Student: The target is the transcriptional regulatory protein YycF from Planctomycetota, possibly just one domain of it: MPLPVEGKSIVFNSSGVKLLLVLSEPVLADLTSFRLELLGYQVETVASGNEASASISKSAPALIIVDTMLADGDGLEWVARTRADQSTSEIPVLIFSIDTSLETVERAFHAGAQDYLISPFDPMVMEEKVERRLAVSLSSAGRKRPSAQRTTAQGATR

The starting minibinder is: SKDMEKYIEEELEIILRKIIEEYGDVFEENPELVEELIEEFKEKMDEILGSDDFDYNDFFALIMEFAVIFRILKQQQ

Predicted complex (target, then binder):
């Protein structure tokens, strides 16, 4: 049976595309993760910055979605630390928050977030923002893959 | 497909029940307000389900709106 090239099959064939959702409110976490899973993403959900850092160390996600209020503190301080660390600085970050203040939005972008999603949000807006940042992330990740891994026989030296 | 629609409906029902589980103290502290919110939710849900153009995004948006209201109410305690 030929594999379809429709968007759902493409996302499913990219099922190794991991999203990390850092969100301590359990209902919003379940709703958001369910919506993303319907799009075919693999979603891990944690409630704190410490748990998020541990998850990233185990397996780097293609995108982080993080609340400004985490179980263990200020999510934007966590974002700033994560973006300053060279091992994690390339992972794009979307902020998800009920906070509409300009000060917090400005803090988010100064911390290195790529976008800000105010909740409650239109699920289609979330989908678009996620897809946009993943398109950039996956293109960059492809360029950063070891050049020998896919097509090179063992013993090639360059 | 009808299997995917059934799956979505079942998962959303689980999430709706979780609102009751997570926010029971808000219900106890604000019974008249919560009753009003539940009646508003039922009315909006009936409009979505009765529409010829049913869209699960409208259902997600409604649930998201109510979850945010309860999160705000709980934080005020």
């Amino acid at each position: 049976m030929p594999l379809p090239v429709e968007g759902k099959s493409i996302v499913f064939n990219s099922s190794g595309v991991k999203l990390l959702l850092v969100l301590s409110e359990p209902v919003l976490a379940d709703l958001t993760s369910f919506r993303l899973e319907l799009l075919g993403y693999q979603v891990e959900t944690v409630a704190s910055g410490n748990e998020a850092s541990a998850s990233i160390s185990k397996s780097a996600p293609a995108l982080i979605i993080v609340d400004t209020m985490l179980a263990d503190g200020d999510g934007l301080e966590w974002v700033a630390r994560t973006r300053a660390d060279q091992s994690t600085s390339e992972i794009p970050v979307l902020i998800f928050s009920i906070d509409t203040s300009l000060e917090t939005v400005e803090r988010a972008f100064h911390a290195g977030a790529q976008d800000y999603l105010i909740s409650p949000f239109d699920p289609m807006v979330m989908e678009e923002k996620v897809e946009r940042r993943l398109a950039v992330s996956l293109s960059s990740a492809g360029r950063k893959r070891p050049s020998a891994q896919r097509t090179t026989a063992q013993g090639a030296t360059r | 497909s009808k299997d995917m629609e059934k799956y979505i409906e079942e998962e959303l029902e689980i999430i709706l029940r979780k609102i009751i589980e997570e926010y029971g103290d808000v219900f106890e502290e604000n019974p008249e307000l919560v009753e009003e919110l539940i009646e508003e939710f039922k009315e909006k849900m009936d409009e979505i389900l009765g529409s010829d153009d049913f869209d699960y995004n409208d259902f997600f948006a409604l649930i998201m709106e109510f979850a945010v209201i309860f999160r705000i109410l709980k934080q005020q305690q």

Tutor: Every structure and effect on binding here is computed, not measured experimentally.

Student: Binder Glu22, in helix 1, rests against target Pro26 and Val27. Would p.Glu22Asp strengthen binding?

Tutor: No, it is predicted to weaken it. Aspartate only grazes both residues, and binder Lys18 loses target Val27. The shorter side chain probably gives up useful packing.

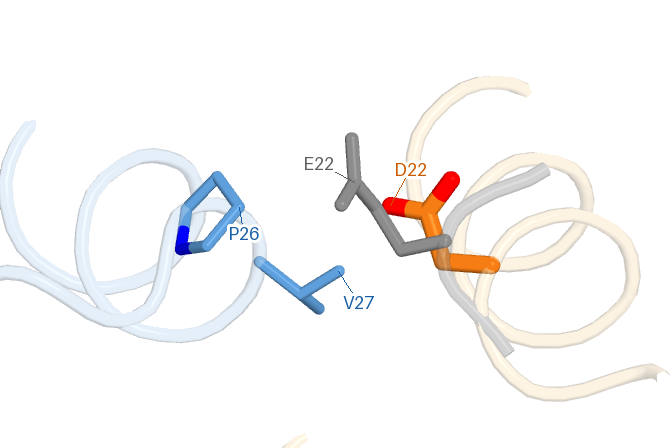
Close-up of p.Glu22Asp near target Pro26 and Val27, with the old side chain gray, the new one orange and target residues blue. The close-ups each come from a single predicted structure, whose polar contacts are dashed; only those that persist from model to model count as bonds in the text.

Student: In helix 3, binder Val68 touches target Leu28, Ile98, Ser119 and Pro120. Would p.Val68Tyr be preferred over the starting design?

Tutor: No, the original is predicted to bind far better. The variant has no reliable pose, so its contacts are unknown, but the ring may be too bulky here.

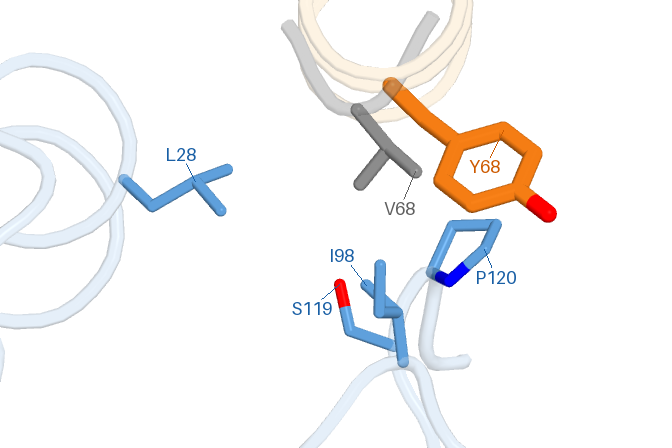
p.Val68Tyr with target Leu28, Ile98, Ser119 and Pro120.

Student: Further along, binder Gln75 just brushes target Met69 and Ile98. Is p.Gln75Leu worse at binding?

Tutor: No, it is predicted to be far better, and becomes the current lead. Leucine settles against target Met69, whose nonpolar side chain likely suits it better than a polar amide.

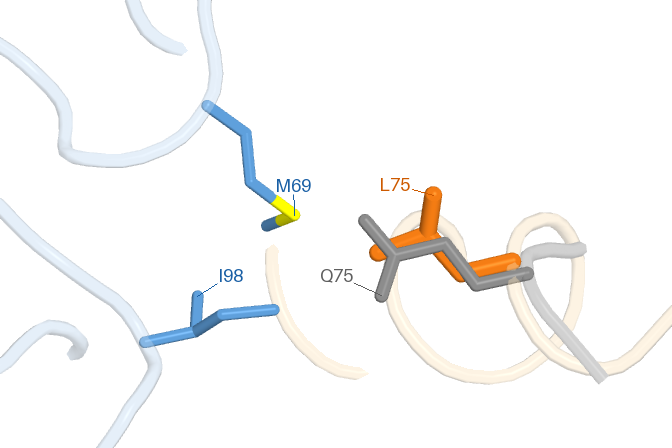
p.Gln75Leu with target Met69 and Ile98.

Student: Binder Tyr7 lies against target Phe34. Which way does affinity move with p.Tyr7Phe?

Tutor: Downward, in the prediction. The ring still meets target Phe34 without its hydroxyl, so the contacts don't explain the drop.

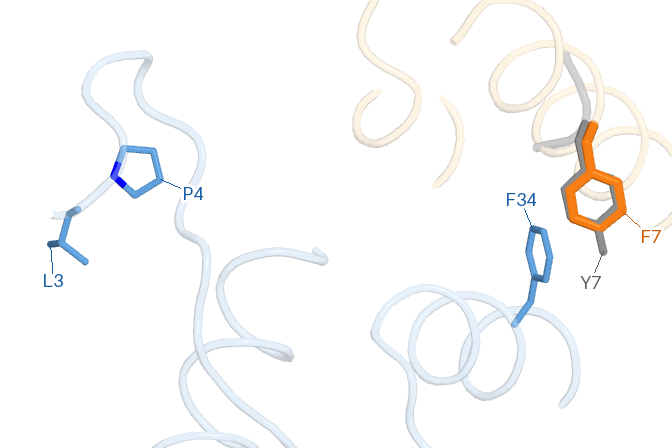
p.Tyr7Phe with target Leu3, Pro4 and Phe34.

Student: Binder Met64 contacts target Leu28, Leu31, Pro120 and Phe121. Is p.Met64Leu beneficial, detrimental or neutral?

Tutor: Detrimental, as modelled. Leucine misses target Leu28, and its neighbors shift: binder Phe60 trades target Phe34 and Leu38 for Phe121, while binder Ala67 loses target Val27 and binder Arg71 gains target Leu28. Flexible, unbranched methionine probably fits this hydrophobic patch better.

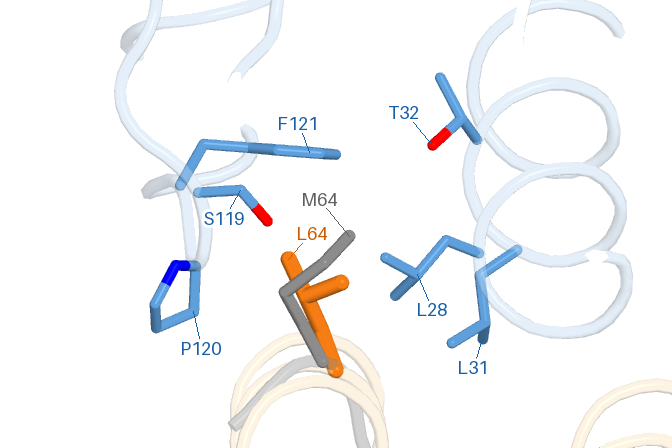
p.Met64Leu with target Leu28, Leu31, Pro120 and Phe121.

Student: Binder Ile19 touches target Val27, and binder Glu22 touches target Pro26. Does p.Ile19Leu/p.Glu22Asn push affinity up or down?

Tutor: Neither, the prediction suggests, so the current lead stays. Leucine retains target Val27, while asparagine skims target Glu25, Pro26 and Val27. Unlike aspartate, it brings no negative charge near that glutamate, which may make shortening tolerable, though the leucine could also be compensating.

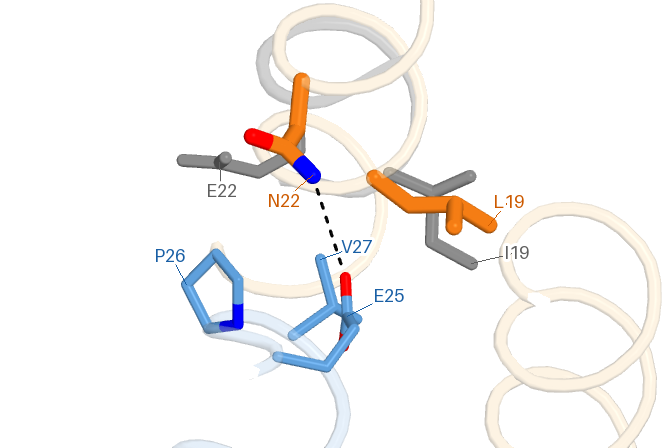
p.Ile19Leu/p.Glu22Asn with target Glu25, Pro26 and Val27.

Student: Binder Phe60 sits against target Leu31, Phe34, Arg35 and Leu38. Would p.Phe60Tyr make binding stronger?

Tutor: No, predicted binding stays about the same. Tyrosine hydrogen-bonds to the backbone of target Leu31 and packs against Leu31, Arg35 and Pro123, but leaves Phe34 and Leu38. The gains and losses may cancel.

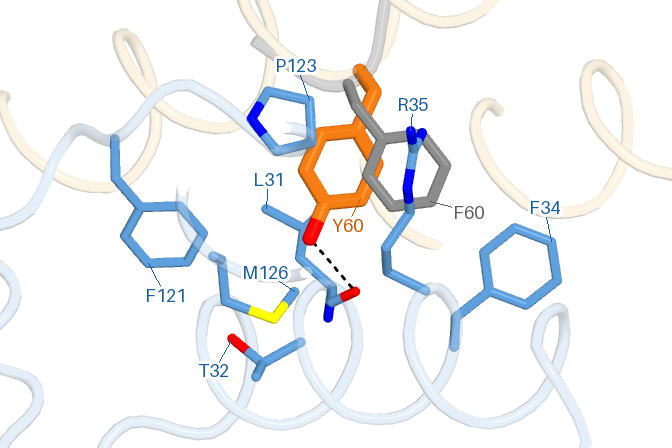
p.Phe60Tyr with target Leu31, Phe34, Arg35 and Pro123.

Student: Binder Ile8 covers target Phe34 and Leu38. Would p.Ile8Thr be preferred over the current lead?

Tutor: No, the current lead is expected to bind far better. Threonine keeps target Phe34 but loses Leu38, and binder Glu22 ends up near the like-charged target Glu25. A smaller, polar residue likely covers this hydrophobic surface poorly.

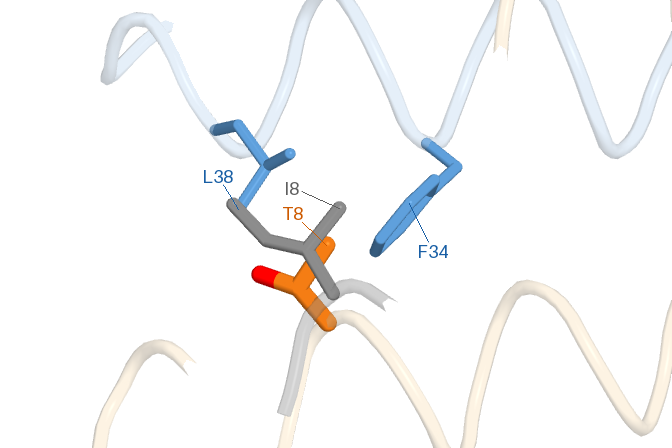
p.Ile8Thr with target Phe34 and Leu38.

Student: Binder Ala61 hardly reaches target Pro123. Is p.Ala61Ser worse than the current lead?

Tutor: No, their predicted binding is comparable. Serine only brushes target Phe121 and Pro123, probably too lightly to matter.

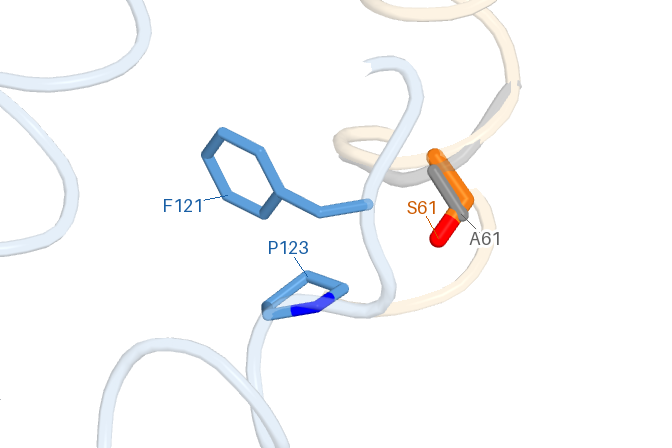
p.Ala61Ser with target Phe121 and Pro123.

Student: Back to binder Tyr7, on target Phe34. Where does affinity go with p.Tyr7Gly?

Tutor: Predicted affinity stays put, although glycine makes no lasting target contact. The ring therefore seems dispensable, which leaves the drop with phenylalanine puzzling.

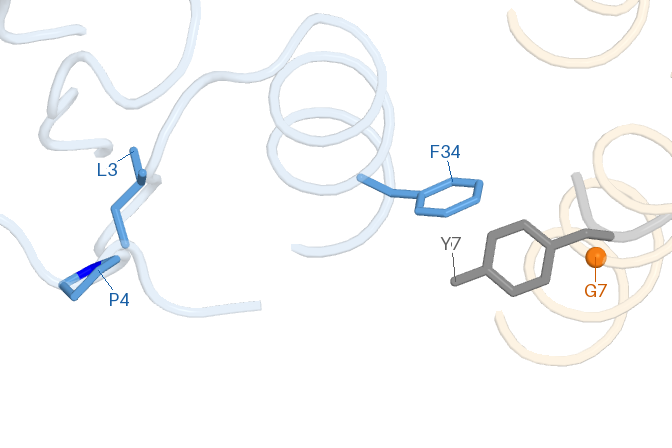
p.Tyr7Gly with target Leu3, Pro4 and Phe34.

Student: Binder Tyr56 grazes target Arg35. Binder Arg71 touches target Glu25 and Ile98 and forms a salt bridge with Asp67. How would you label p.Tyr56Lys/p.Arg71Met?

Tutor: Strongly detrimental, by prediction. Lysine has no stable target contact, and methionine lies against target Glu25, Leu28 and Ile98 without the salt bridge. That loss might matter, as might a positive charge near target Arg35, but this step cannot separate the mutations.

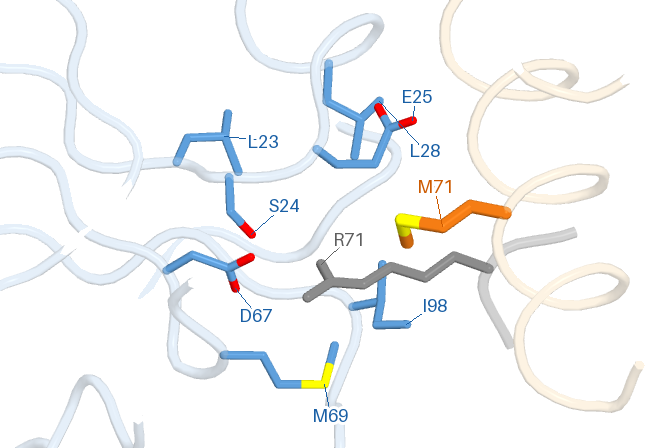
p.Arg71Met with target Glu25, Leu28, Asp67 and Ile98.

Student: Does p.Arg71Tyr alone, replacing that same partner of target Asp67, push affinity up or down?

Tutor: Neither way, as computed. Tyrosine meets target Glu25, Leu28, Met69 and Ile98. Binder Tyr23 gains target Val27, but binder Ala67 loses target Val27 and Leu28, and binder Leu75 loses target Met69. The salt bridge thus appears replaceable, perhaps because the ring's broad packing makes up for it.

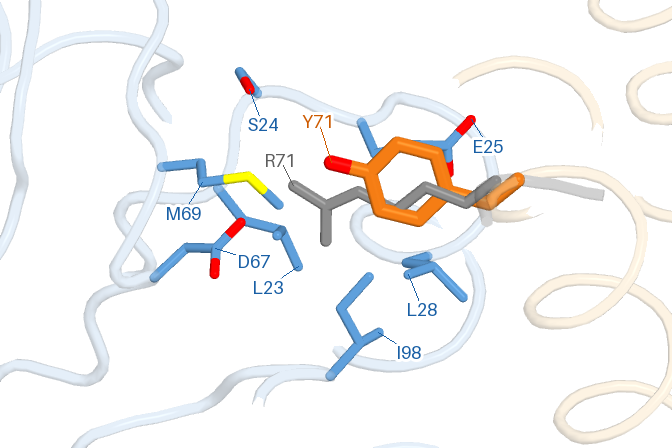
p.Arg71Tyr with target Glu25, Leu28, Asp67, Met69 and Ile98.

Student: Binder Leu12 leans on target Phe34. Would binding strengthen with p.Leu12Asn?

Tutor: No, it is predicted to weaken greatly. Asparagine holds no contact with the target, and binder Glu22 again comes near target Glu25. Losing hydrophobic cover on target Phe34 is a likely cause.

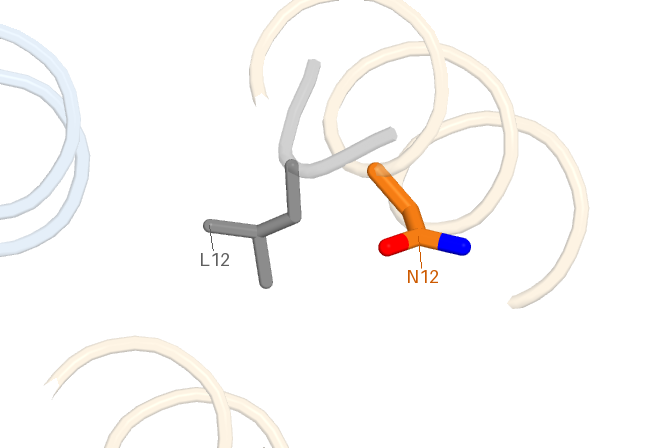
Close-up of p.Leu12Asn with the old binder laid onto the new pose, and no target residue near enough to draw.

Student: Binder Val68 still contacts target Leu28, Ile98, Ser119 and Pro120. Would p.Val68Thr be preferred?

Tutor: Yes, it is predicted to bind better and becomes the current lead. Threonine gives up target Leu28 and Ile98, but stays against Ser119 and Pro120 and hydrogen-bonds to Ser119. Unlike tyrosine, it offers a hydroxyl at roughly valine's size, which probably suits the space.

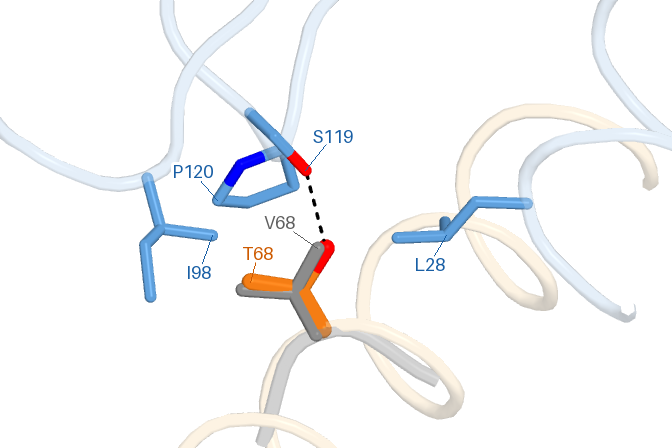
p.Val68Thr with target Leu28, Ile98, Ser119 and Pro120.

Student: Binder Ile15 spans target Asp30, Leu31 and Phe34. Is p.Ile15Asn worse than the current lead?

Tutor: Yes, its predicted binding is worse. Asparagine retains only target Leu31, and binder Lys18 loses target Val27. An amide is probably a poor substitute against this largely nonpolar helix face.

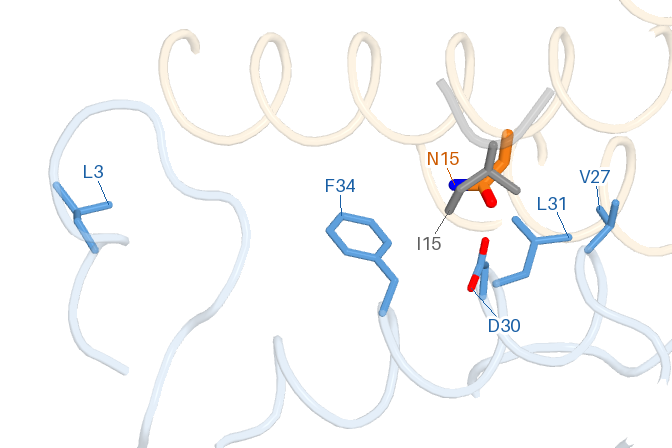
p.Ile15Asn with target Val27, Asp30, Leu31 and Phe34.

Student: Binder Glu11 touches target Phe34, while binder Ser51, in a loop, has no steady target contact. Which way does affinity move with p.Glu11Arg/p.Ser51Ala?

Tutor: Upward, in the prediction, making this the current lead. Arginine also lies against target Phe34, and alanine stays off the interface. A positive charge might suit the aromatic ring or nearby target Asp30, but the contacts show no new interaction, and neither mutation can take sole credit.

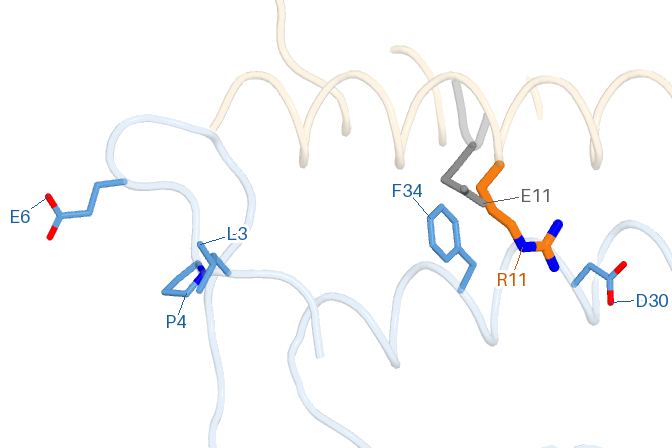
p.Glu11Arg with target Glu6, Asp30 and Phe34.

Student: Binder Glu5 makes no lasting target contact, and binder Tyr7 now touches target Pro2 and Phe34. Is p.Glu5Ser/p.Tyr7Met beneficial, detrimental or neutral?

Tutor: Neutral, as modelled, so the current lead stays. Neither new residue holds a target contact, again suggesting that the tyrosine contributes little.

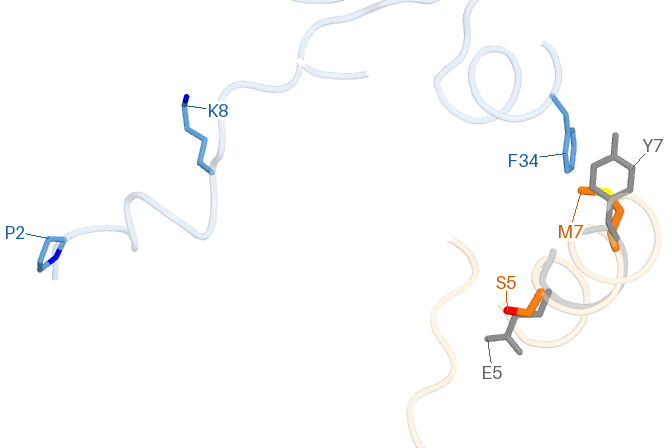
p.Glu5Ser/p.Tyr7Met with target Pro2, Lys8 and Phe34.

Student: Which design comes out best overall?

Tutor: The one carrying p.Glu11Arg/p.Ser51Ala/p.Val68Thr/p.Gln75Leu. It has a confidently modelled interface and is predicted to bind far better than the starting design: SKDMEKYIEERLEIILRKIIEEYGDVFEENPELVEELIEEFKEKMDEILGADDFDYNDFFALIMEFATIFRILKLQQ

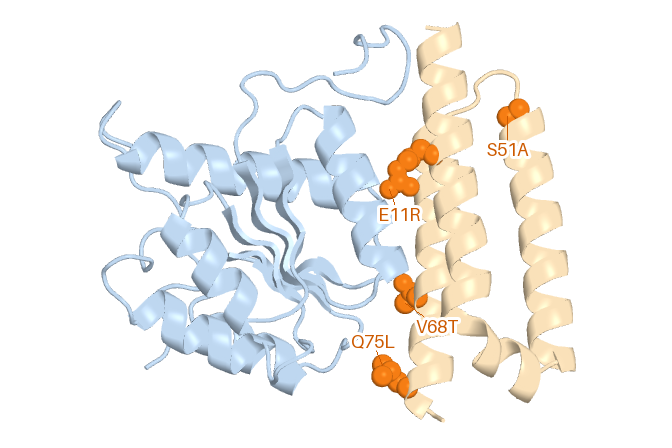
The whole final complex, with the target pale blue, the binder pale orange and side chains that differ from the start as orange spheres.

Student: What does this target want from a binder?

Tutor: The predictions favor hydrophobic cover for the target helix bearing Leu31, Phe34 and Leu38, supplied by binder Ile8, Leu12 and Ile15, with an aromatic ring at binder position 60. Along helix 3, they favor flexible methionine at 64, small threonine at 68 to hydrogen-bond with target Ser119, and leucine at 75 against target Met69. Binder position 71 accepts either arginine, pairing with target Asp67, or a broadly packing tyrosine. Arginine at 11 is favored together with alanine at 51.

The modelled interface also keeps a salt bridge from binder Lys18 to target Asp30, and hydrogen bonds from binder Tyr23 and Asn57 to target Glu25 and Arg35 respectively, though no step tests these directly.

On the binder, the predictions argue against small polar residues at 8, 12 and 15, a bulky ring at 68, leucine at 64, aspartate at 22, phenylalanine at 7, and lysine at 56 combined with methionine at 71.